Q: The target is the glycine cleavage H-protein from Aerococcus, possibly one domain of it, and the binder is a minibinder of 75 residues. Here are the two chains.
Target sequence: MEKVYTDNGLWLTQTADKQVIIGLSKAGQEEFGDISFINYLVDQDLVAGEAFVSIEAEKAVTDILAPLSGKLVGKNEKAEGTPTDLNSDKDNLNWLVAVEPSSAFDPTTFKPEETK
Starting binder sequence: SEIERELERLKAENKGRYLYYRGLANAVRAARARVPPGSPRARELDRRYRELKQMAVAYFLLYRDVKRELKRRRQ

Computed backbone of the complex, before any changes:
């Protein structure tokens, strides 16, 4: 599945086994600047509209809201040790979480391209 | 072309590694379900699962990028 995007700087994609991977889009990277620290705020579940991760960038700390609800099945722990991975243009470096969504993922509720 | 052959090799390699780590992560999750919560074995299996999941997600994303590049070049 091709990536879809949120207004708050995230990309999403779905795996063949129906998990959703969420990462930091180019728009989000440009908004935050150089990232020095990432702190996951949840361990088990994402709840749509609630913060799931906190990003410390050169200008401020920003809490990012979850774009969907589901069971958290993966965190990018490598990025915790190397936060500059989150500024990379490579999705395998800038991803944040993998989720088993609580309802079937509908990509049409997200943007097909980055608009910001 | 030579570039397309290299991309086909990378696609197959990344897909294989993704499926390998996905299979291991799924097996660890199944084993975890049989272990008492909070036990030392549960903590060990949780750590192993996180490591395997990290690898699976990374190779999935690499595979998808190569697959998309091949599709773009064949238009």
């Amino acid at each position: 599945m091709e990536k879809v995007y949120t207004d708050n700087g995230l990309w999403l994609t779905q795996t063949a086994d129906k998990q959703v991977i969420i990462g930091l889009s180019k728009a989000g990277q440009e908004e935050f600047g150089d990232i020095s620290f990432i702190n996951y705020l949840v361990d088990q579940d994402l709840v749509a509209g609630e913060a799931f991760v906190s990003i410390e960038a050169e200008k401020a700390v920003t809490d990012i809201l979850a774009p969907l609800s589901g069971k958290l099945v993966g965190k990018n722990e490598k990025a915790e040790g190397t936060p500059t991975d989150l500024n990379s243009d490579k999705d395998n470096l800038n991803w944040l979480v993998a989720v088993e969504p609580s309802s079937a993922f509908d990509p049409t509720t997200f943007k097909p391209e980055e608009t910001k | 072309s030579e570039i397309e052959r290299e991309l086909e090799r990378l696609k197959a390699e990344n897909k294989g590694r993704y499926l390998y780590y996905r299979g291991l992560a799924n097996a660890v999750r199944a084993a975890r379900a049989r272990v008492p919560p909070g036990s030392p074995r549960a903590r060990e299996l949780d750590r192993r699962y996180r490591e395997l999941k990290q690898m699976a997600v990374a190779y999935f994303l690499l595979y998808r990028d190569v697959k998309r590049e091949l599709k773009r070049r064949r238009q």
How does the starting design sit on the target?

A: Mostly through its second helix. Val57, Phe60, Leu61 and Leu62 form a greasy patch against the target's Trp11, Thr15, Ile21, Asn92 and Trp95. Around it lie polar and charged contacts: Tyr49 hydrogen-bonds to the backbone of the target's Val73, Arg50 pairs with Glu77, Lys53 reaches Gln19 and Arg64 pairs with Asp91. From the first helix, Arg29 pairs with Glu100. These structures are computed, and every effect discussed here comes from a structure prediction model's interface score, with no experiment behind it. A replacement joins the baseline only if it is predicted to bind better.

Q: Take serine in place of Pro37, in the loop between the helices, with methionine in place of Leu62, which rests on the target's Asn92. Pro37 has no steady contact. What is the binding consequence?

A: None, by the prediction: the variant ranks about level, and the baseline stays as it is. Met62 still rests on Asn92, and Ser37 touches nothing steadily. Methionine is also nonpolar and similar in size, which probably explains the tie.

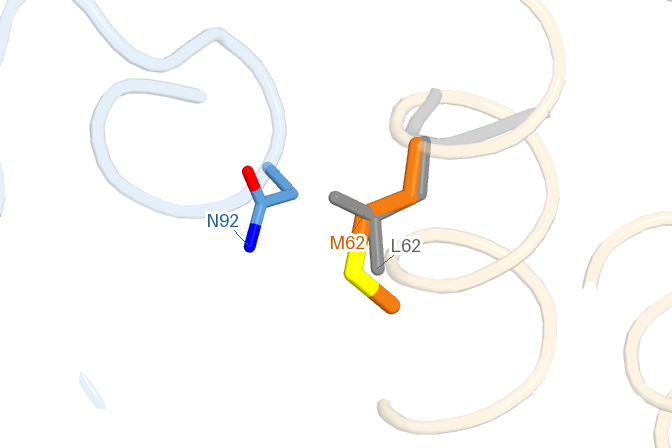
Methionine in place of Leu62, beside the target's Asn92, with the old side chain gray, the new one orange and the target blue. Throughout, dashed lines are the polar contacts of just the one model drawn; some don't hold up in repeat predictions, and the text doesn't count them.

Q: Arg68, near the end of the second helix, sits close to the target's Lys3, and both are positive. How would binding shift with isoleucine in place of Arg68?

A: It would probably strengthen, and the variant becomes the new baseline. Ile68 makes only light contact with the target's Glu2, so the gain is unlikely to come from new packing. Removing a positive charge from beside Lys3 is the likelier reason.

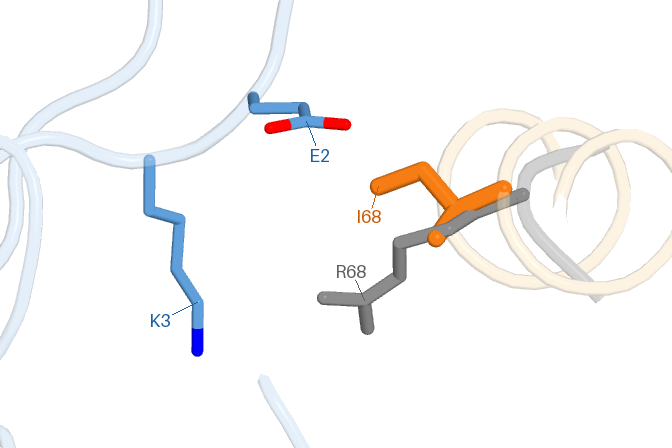
Isoleucine in place of Arg68, near the target's Glu2 and Lys3.

Q: Next, threonine in place of both Ala58 and Phe60 on the second helix. Ala58 just grazes the target's Asn92, while Phe60 packs against Thr15 and Ile21. Does the pair weaken or strengthen binding?

A: Weakens, and by a large margin in the prediction. Thr58 still only grazes Asn92, and Thr60 keeps just a slight touch on Thr15 and Ile21. Arg64 also stops packing on the target's Thr13. The smaller, more polar Thr60 probably leaves the greasy patch underfilled, though the two replacements aren't separated.

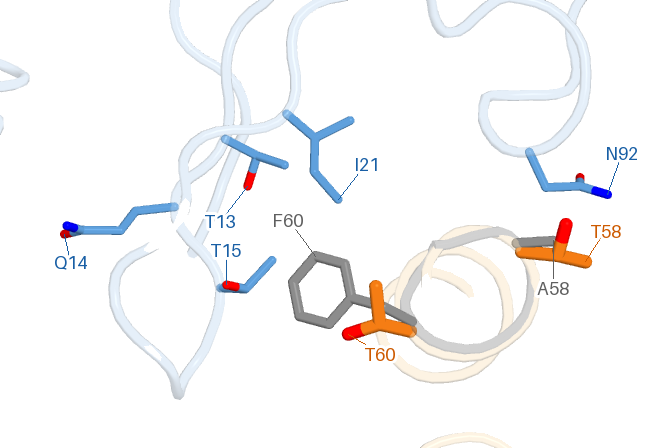
Threonine in place of Ala58 and Phe60, near the target's Thr13, Gln14, Thr15, Ile21 and Asn92.

Q: Tyr49, on the second helix, hydrogen-bonds to the backbone of the target's Val73. Claim: the variant with tryptophan in place of Tyr49 and the baseline bind about equally. True or false?

A: False; the variant is predicted to bind far worse. Trp49 packs on Val73 but no longer makes the hydrogen bond. Elsewhere, Arg29 loses its salt bridge with Glu100, and Gln54 loses a hydrogen bond to the backbone of Lys78. A bulkier ring without tyrosine's hydroxyl seems a poor substitute here.

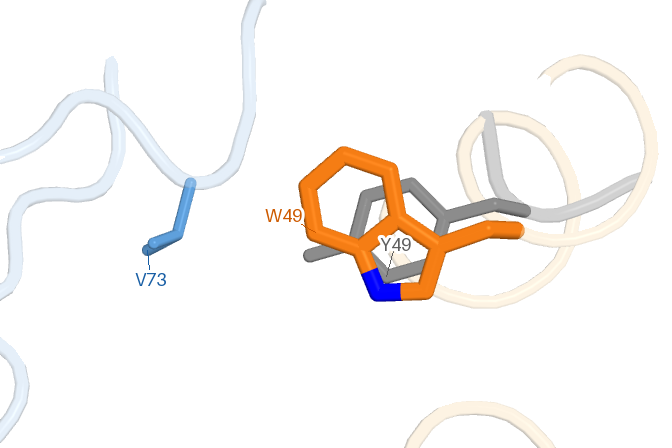
Tryptophan in place of Tyr49, beside the target's Val73.

Q: What about isoleucine in place of Tyr49, giving up the same hydrogen bond? Is that an improvement or a regression?

A: A regression, and a large one by the model's ranking. The model finds no pose it trusts for this variant, so its contacts can't be read. Like tryptophan, isoleucine lacks the hydroxyl, which may be what the site misses.

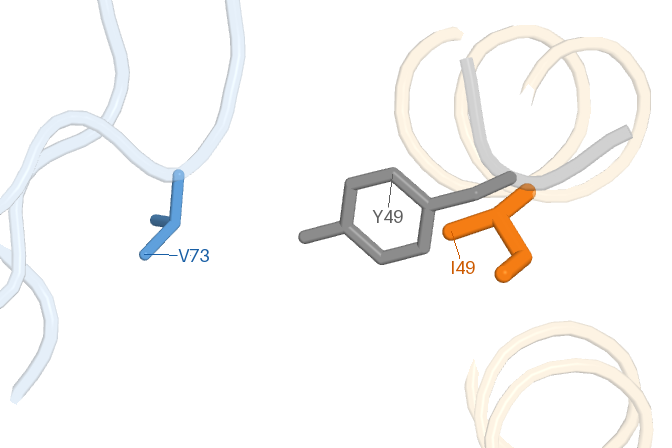
Isoleucine in place of Tyr49, beside the target's Val73.

Q: Now two arginines: one in place of Glu6, on the first helix with no steady contact, and one in place of Lys53, which hydrogen-bonds to the target's Gln19 and packs on Val73. The consequence?

A: Decline, and a steep one as predicted. Arg53 keeps both of the lysine's contacts and even adds a salt bridge with the target's Asp17. But Tyr49 loses its hydrogen bond to Val73, and Arg50 no longer packs on Glu77. Perhaps the larger side chain disturbs its neighbors, but Glu6 changes too, so the cause stays open.

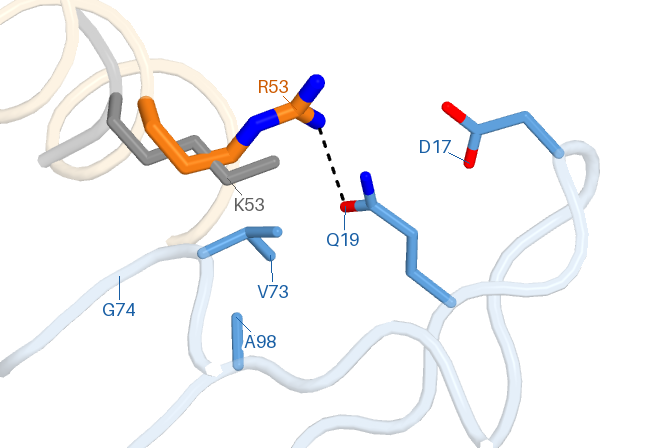
Arginine in place of Lys53, near the target's Asp17, Gln19, Val73, Gly74 and Ala98.

Q: Arg50, on the second helix, packs against the target's Glu77 and forms a salt bridge with it. How would binding shift with valine in place of Arg50?

A: It would likely weaken. Val50 still packs on Glu77, but an uncharged side chain can't form the salt bridge, and that loss is the probable reason. Gln54 also drops its hydrogen bond to the backbone of Lys78.

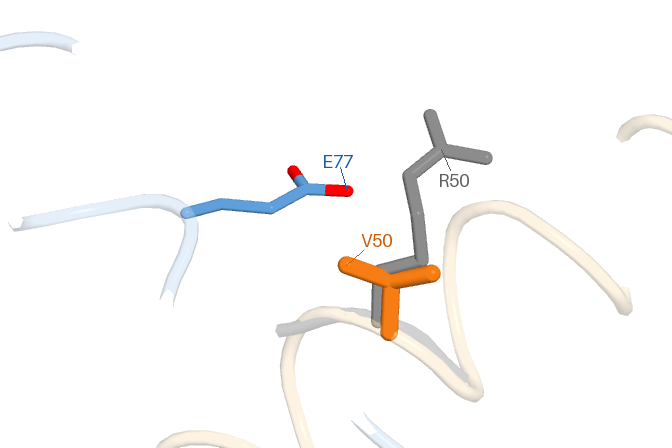
Valine in place of Arg50, beside the target's Glu77.

Q: Consider glutamate in place of Tyr18, which brushes the target's Thr15, Ala16 and Asp17 from the first helix, together with methionine in place of Leu62, again on Asn92. Weaker or stronger?

A: Weaker, by a wide margin in the prediction. Met62 holds its place on Asn92, but Glu18 makes no steady contact, and Tyr49 loses its hydrogen bond to Val73. Methionine at 62 was harmless alongside Ser37, so suspicion falls on Glu18, whose negative charge would sit poorly near Asp17. That remains an inference from a paired change.

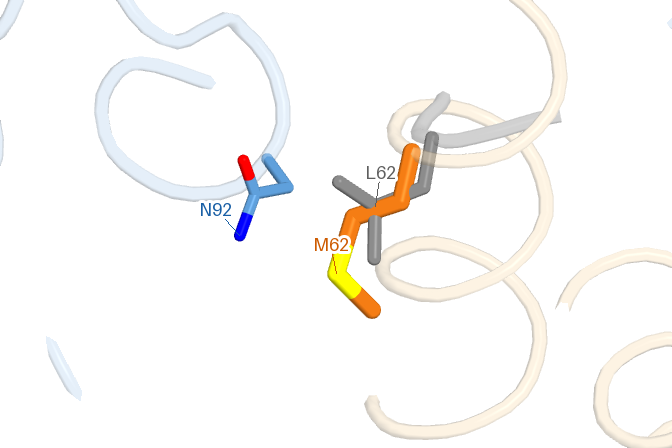
Methionine in place of Leu62, beside the target's Asn92.

Q: Back to Arg50 and its salt bridge with Glu77. Claim: with tyrosine in place of Arg50, the variant matches the baseline. True or false?

A: False; the variant is predicted to bind worse. Tyr50 turns up against the target's Gly74 instead, and the salt bridge is gone. Gln54 trades its hydrogen bond to Asn76 for one to Glu77. As with valine, the missing positive charge is the likely cost.

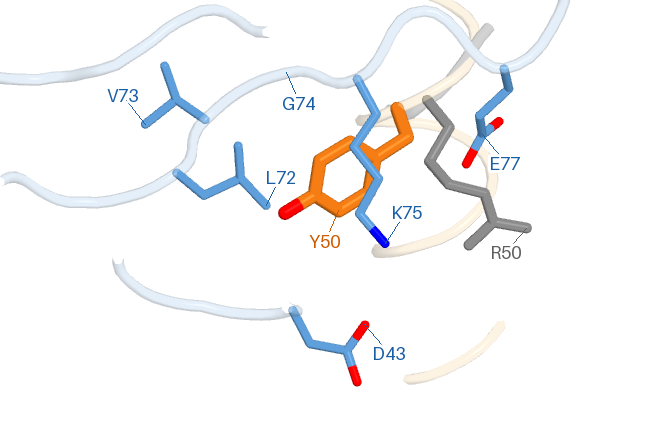
Tyrosine in place of Arg50, near the target's Asp43, Leu72, Val73, Gly74, Lys75 and Glu77.

Q: Suppose tryptophan stands in place of Phe60, which packs on Thr15 and Ile21, and glutamine in place of Leu62, which rests on Asn92. Improvement or regression?

A: A regression, predicted to be large. No reliable pose comes out, so the new contacts are unknown. A bigger ring at 60 and a polar group at 62 could each upset the greasy patch, and this variant can't tell them apart.

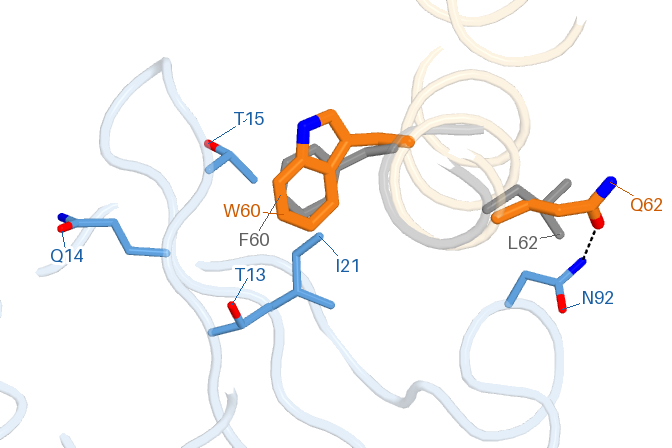
Tryptophan in place of Phe60 and glutamine in place of Leu62, near the target's Thr13, Gln14, Thr15, Ile21 and Asn92.

Q: One more at the Glu77 salt bridge: glutamine in place of Arg50. In one word?

A: Decline, and a sharp one in the model's view. Glutamine is polar but uncharged, so it can't replace the salt bridge. With no dependable pose, the contacts don't show why it ranks below valine and tyrosine.

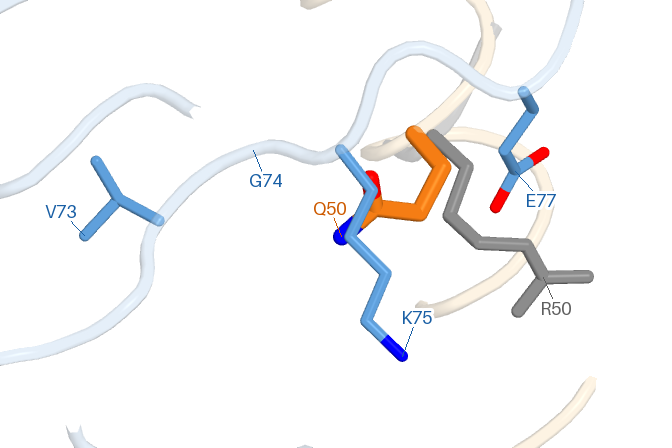
Glutamine in place of Arg50, laid onto the earlier design's pose, near the target's Val73, Gly74, Lys75 and Glu77.

Q: Leu61, in the middle of the second helix's greasy patch, packs on the target's Trp11, Ile21, Asp91, Asn92 and Trp95. How would binding shift with isoleucine in place of Leu61?

A: It would probably weaken greatly. Ile61 keeps every one of those contacts except Trp11, and Arg64 stops packing on Thr13. Isoleucine is just as greasy, so the difference in shape is the likely problem.

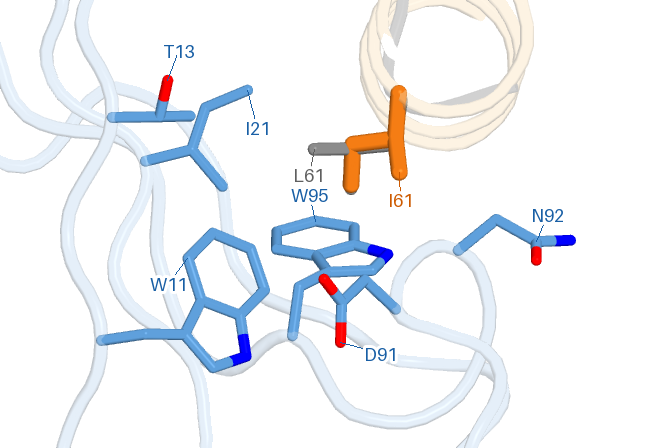
Isoleucine in place of Leu61, near the target's Trp11, Thr13, Ile21, Asp91, Asn92 and Trp95.

Q: Then phenylalanine in place of Lys53, which holds Gln19 and Val73, plus isoleucine in place of Val57, which packs on Ile21 and Trp95. Does this weaken or strengthen binding?

A: Weakens, again heavily, according to the prediction. Phe53 packs on Gln19, Val73, Gly74 and Ala98, and Ile57 keeps the valine's contacts. Yet the hydrogen bonds from Lys53 to Gln19 and from Tyr49 to Val73 disappear. Added packing apparently doesn't repay those polar losses, though either replacement could be to blame.

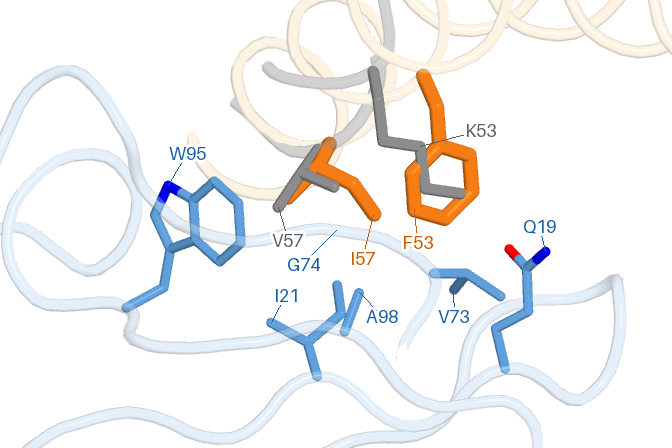
Phenylalanine in place of Lys53 and isoleucine in place of Val57, near the target's Gln19, Ile21, Val73, Gly74, Trp95 and Ala98.

Q: Here is isoleucine in place of Phe60, which packs on Thr15 and Ile21, with glutamine in place of Arg64, which pairs with Asp91 and packs on Lys3 and Thr13. Claim: it equals the baseline. True or false?

A: False; it is predicted to bind far worse. Ile60 packs on Thr15 alone, and Gln64 hydrogen-bonds to Thr13. Arg29 and Tyr49 lose their bonds to Glu100 and Val73. The lost aromatic ring may matter, but the pair leaves the blame unassigned.

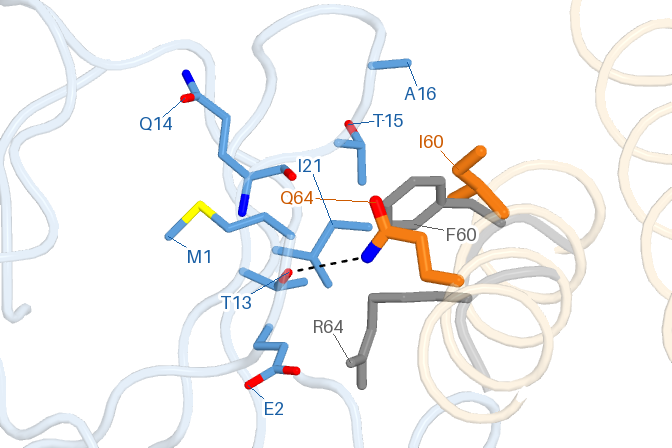
Isoleucine in place of Phe60 and glutamine in place of Arg64, near the target's Met1, Glu2, Thr13, Gln14, Thr15, Ala16 and Ile21.

Q: Glutamine in place of Arg64 again, now with asparagine in place of Lys53, the residue bonded to Gln19. Improvement or regression?

A: An improvement, as predicted, and both replacements join the baseline. Asn53 keeps the hydrogen bond to Gln19 and adds one to the backbone of Val73. Gln64 bonds to the backbone of Met1. Tyr49 switches its hydrogen bond to Gln19, and Arg50 leaves Glu77 for the backbone of Asp43. Asparagine's compact polar group probably suits this spot, but the gain belongs to the pair.

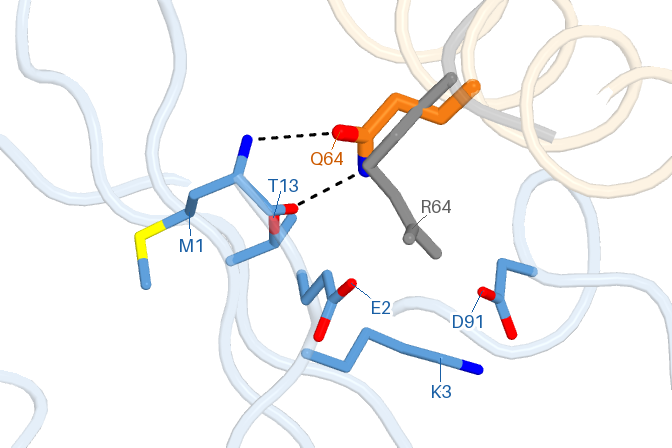
Glutamine in place of Arg64, near the target's Met1, Glu2, Lys3, Thr13 and Asp91.

Q: On this new baseline, Leu61 still packs on Trp11, Ile21, Asp91, Asn92 and Trp95. What does arginine in place of Leu61 do?

A: Decline, predicted to be severe. The model offers no trustworthy pose. A charged side chain in a largely greasy pocket is the likely trouble.

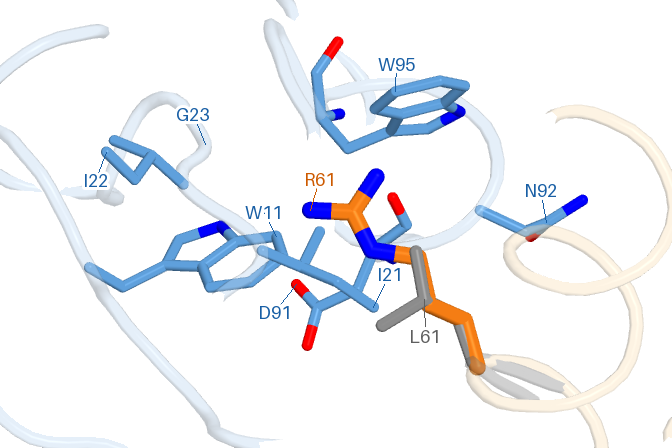
Arginine in place of Leu61, laid onto the earlier design's pose, near the target's Trp11, Ile21, Ile22, Gly23, Asp91, Asn92 and Trp95.

Q: Last, arginine in place of Tyr18, which brushes Thr15, Ala16 and Asp17, and phenylalanine in place of Leu61 in that same pocket. How would binding shift?

A: It would likely weaken by a large margin. Arg18 gains a salt bridge with Asp17, and Phe61 touches everything the leucine did. However, Arg50 loses its hydrogen bonds to the backbone of Asp43 and Leu72, and Tyr49 swaps Gln19 for Glu100. The contacts don't show which replacement is at fault.

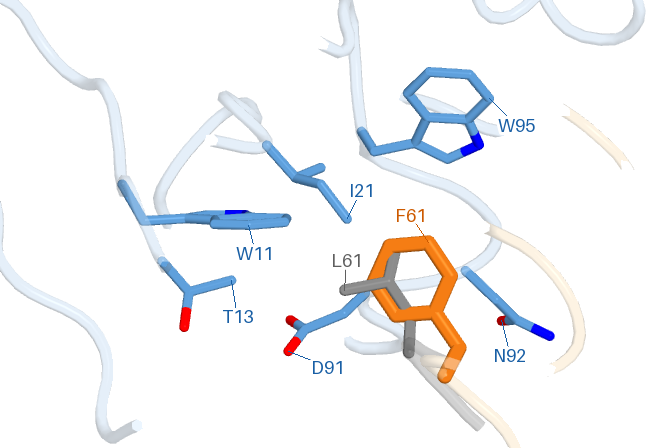
Phenylalanine in place of Leu61, near the target's Trp11, Thr13, Ile21, Asp91, Asn92 and Trp95.

Q: Which design ends up best?

A: The one with Asn53, Gln64 and Ile68, predicted to bind far better than the start.
Final binder sequence: SEIERELERLKAENKGRYLYYRGLANAVRAARARVPPGSPRARELDRRYRELNQMAVAYFLLYQDVKIELKRRRQ

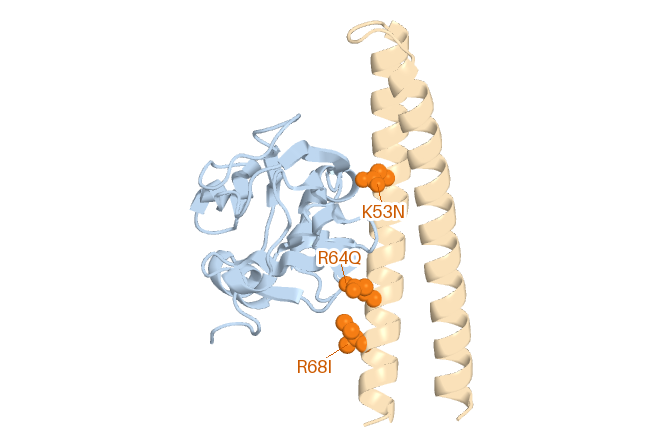
The whole final complex, with the target pale blue, the binder pale orange and the side chains that differ from the start as orange spheres.

Q: So what does this target want from a binder?

A: The predictions favor a second helix with a well-fitted greasy face. Leucine at 61 is the clearest need: isoleucine and arginine each fail alone, and phenylalanine fails in a pair. Phenylalanine at 60 looks important too, though its replacements were always paired. Position 62 appears to tolerate methionine.

Around that face, they favor precise polar contacts. Tyrosine at 49 outranks tryptophan and isoleucine. Arginine at 50 outranks valine, tyrosine and glutamine, and its charge can serve either Glu77 or the Asp43 side. At 53, a compact asparagine that reaches Gln19 and Val73 looks best, while arginine and phenylalanine fared badly in pairs.

Near the target's Lys3, extra positive charge is best avoided: isoleucine at 68 helps alone, and glutamine at 64 helps alongside Asn53 but not alongside Ile60. More contacts alone are no guarantee, since several variants gain some and still rank far lower.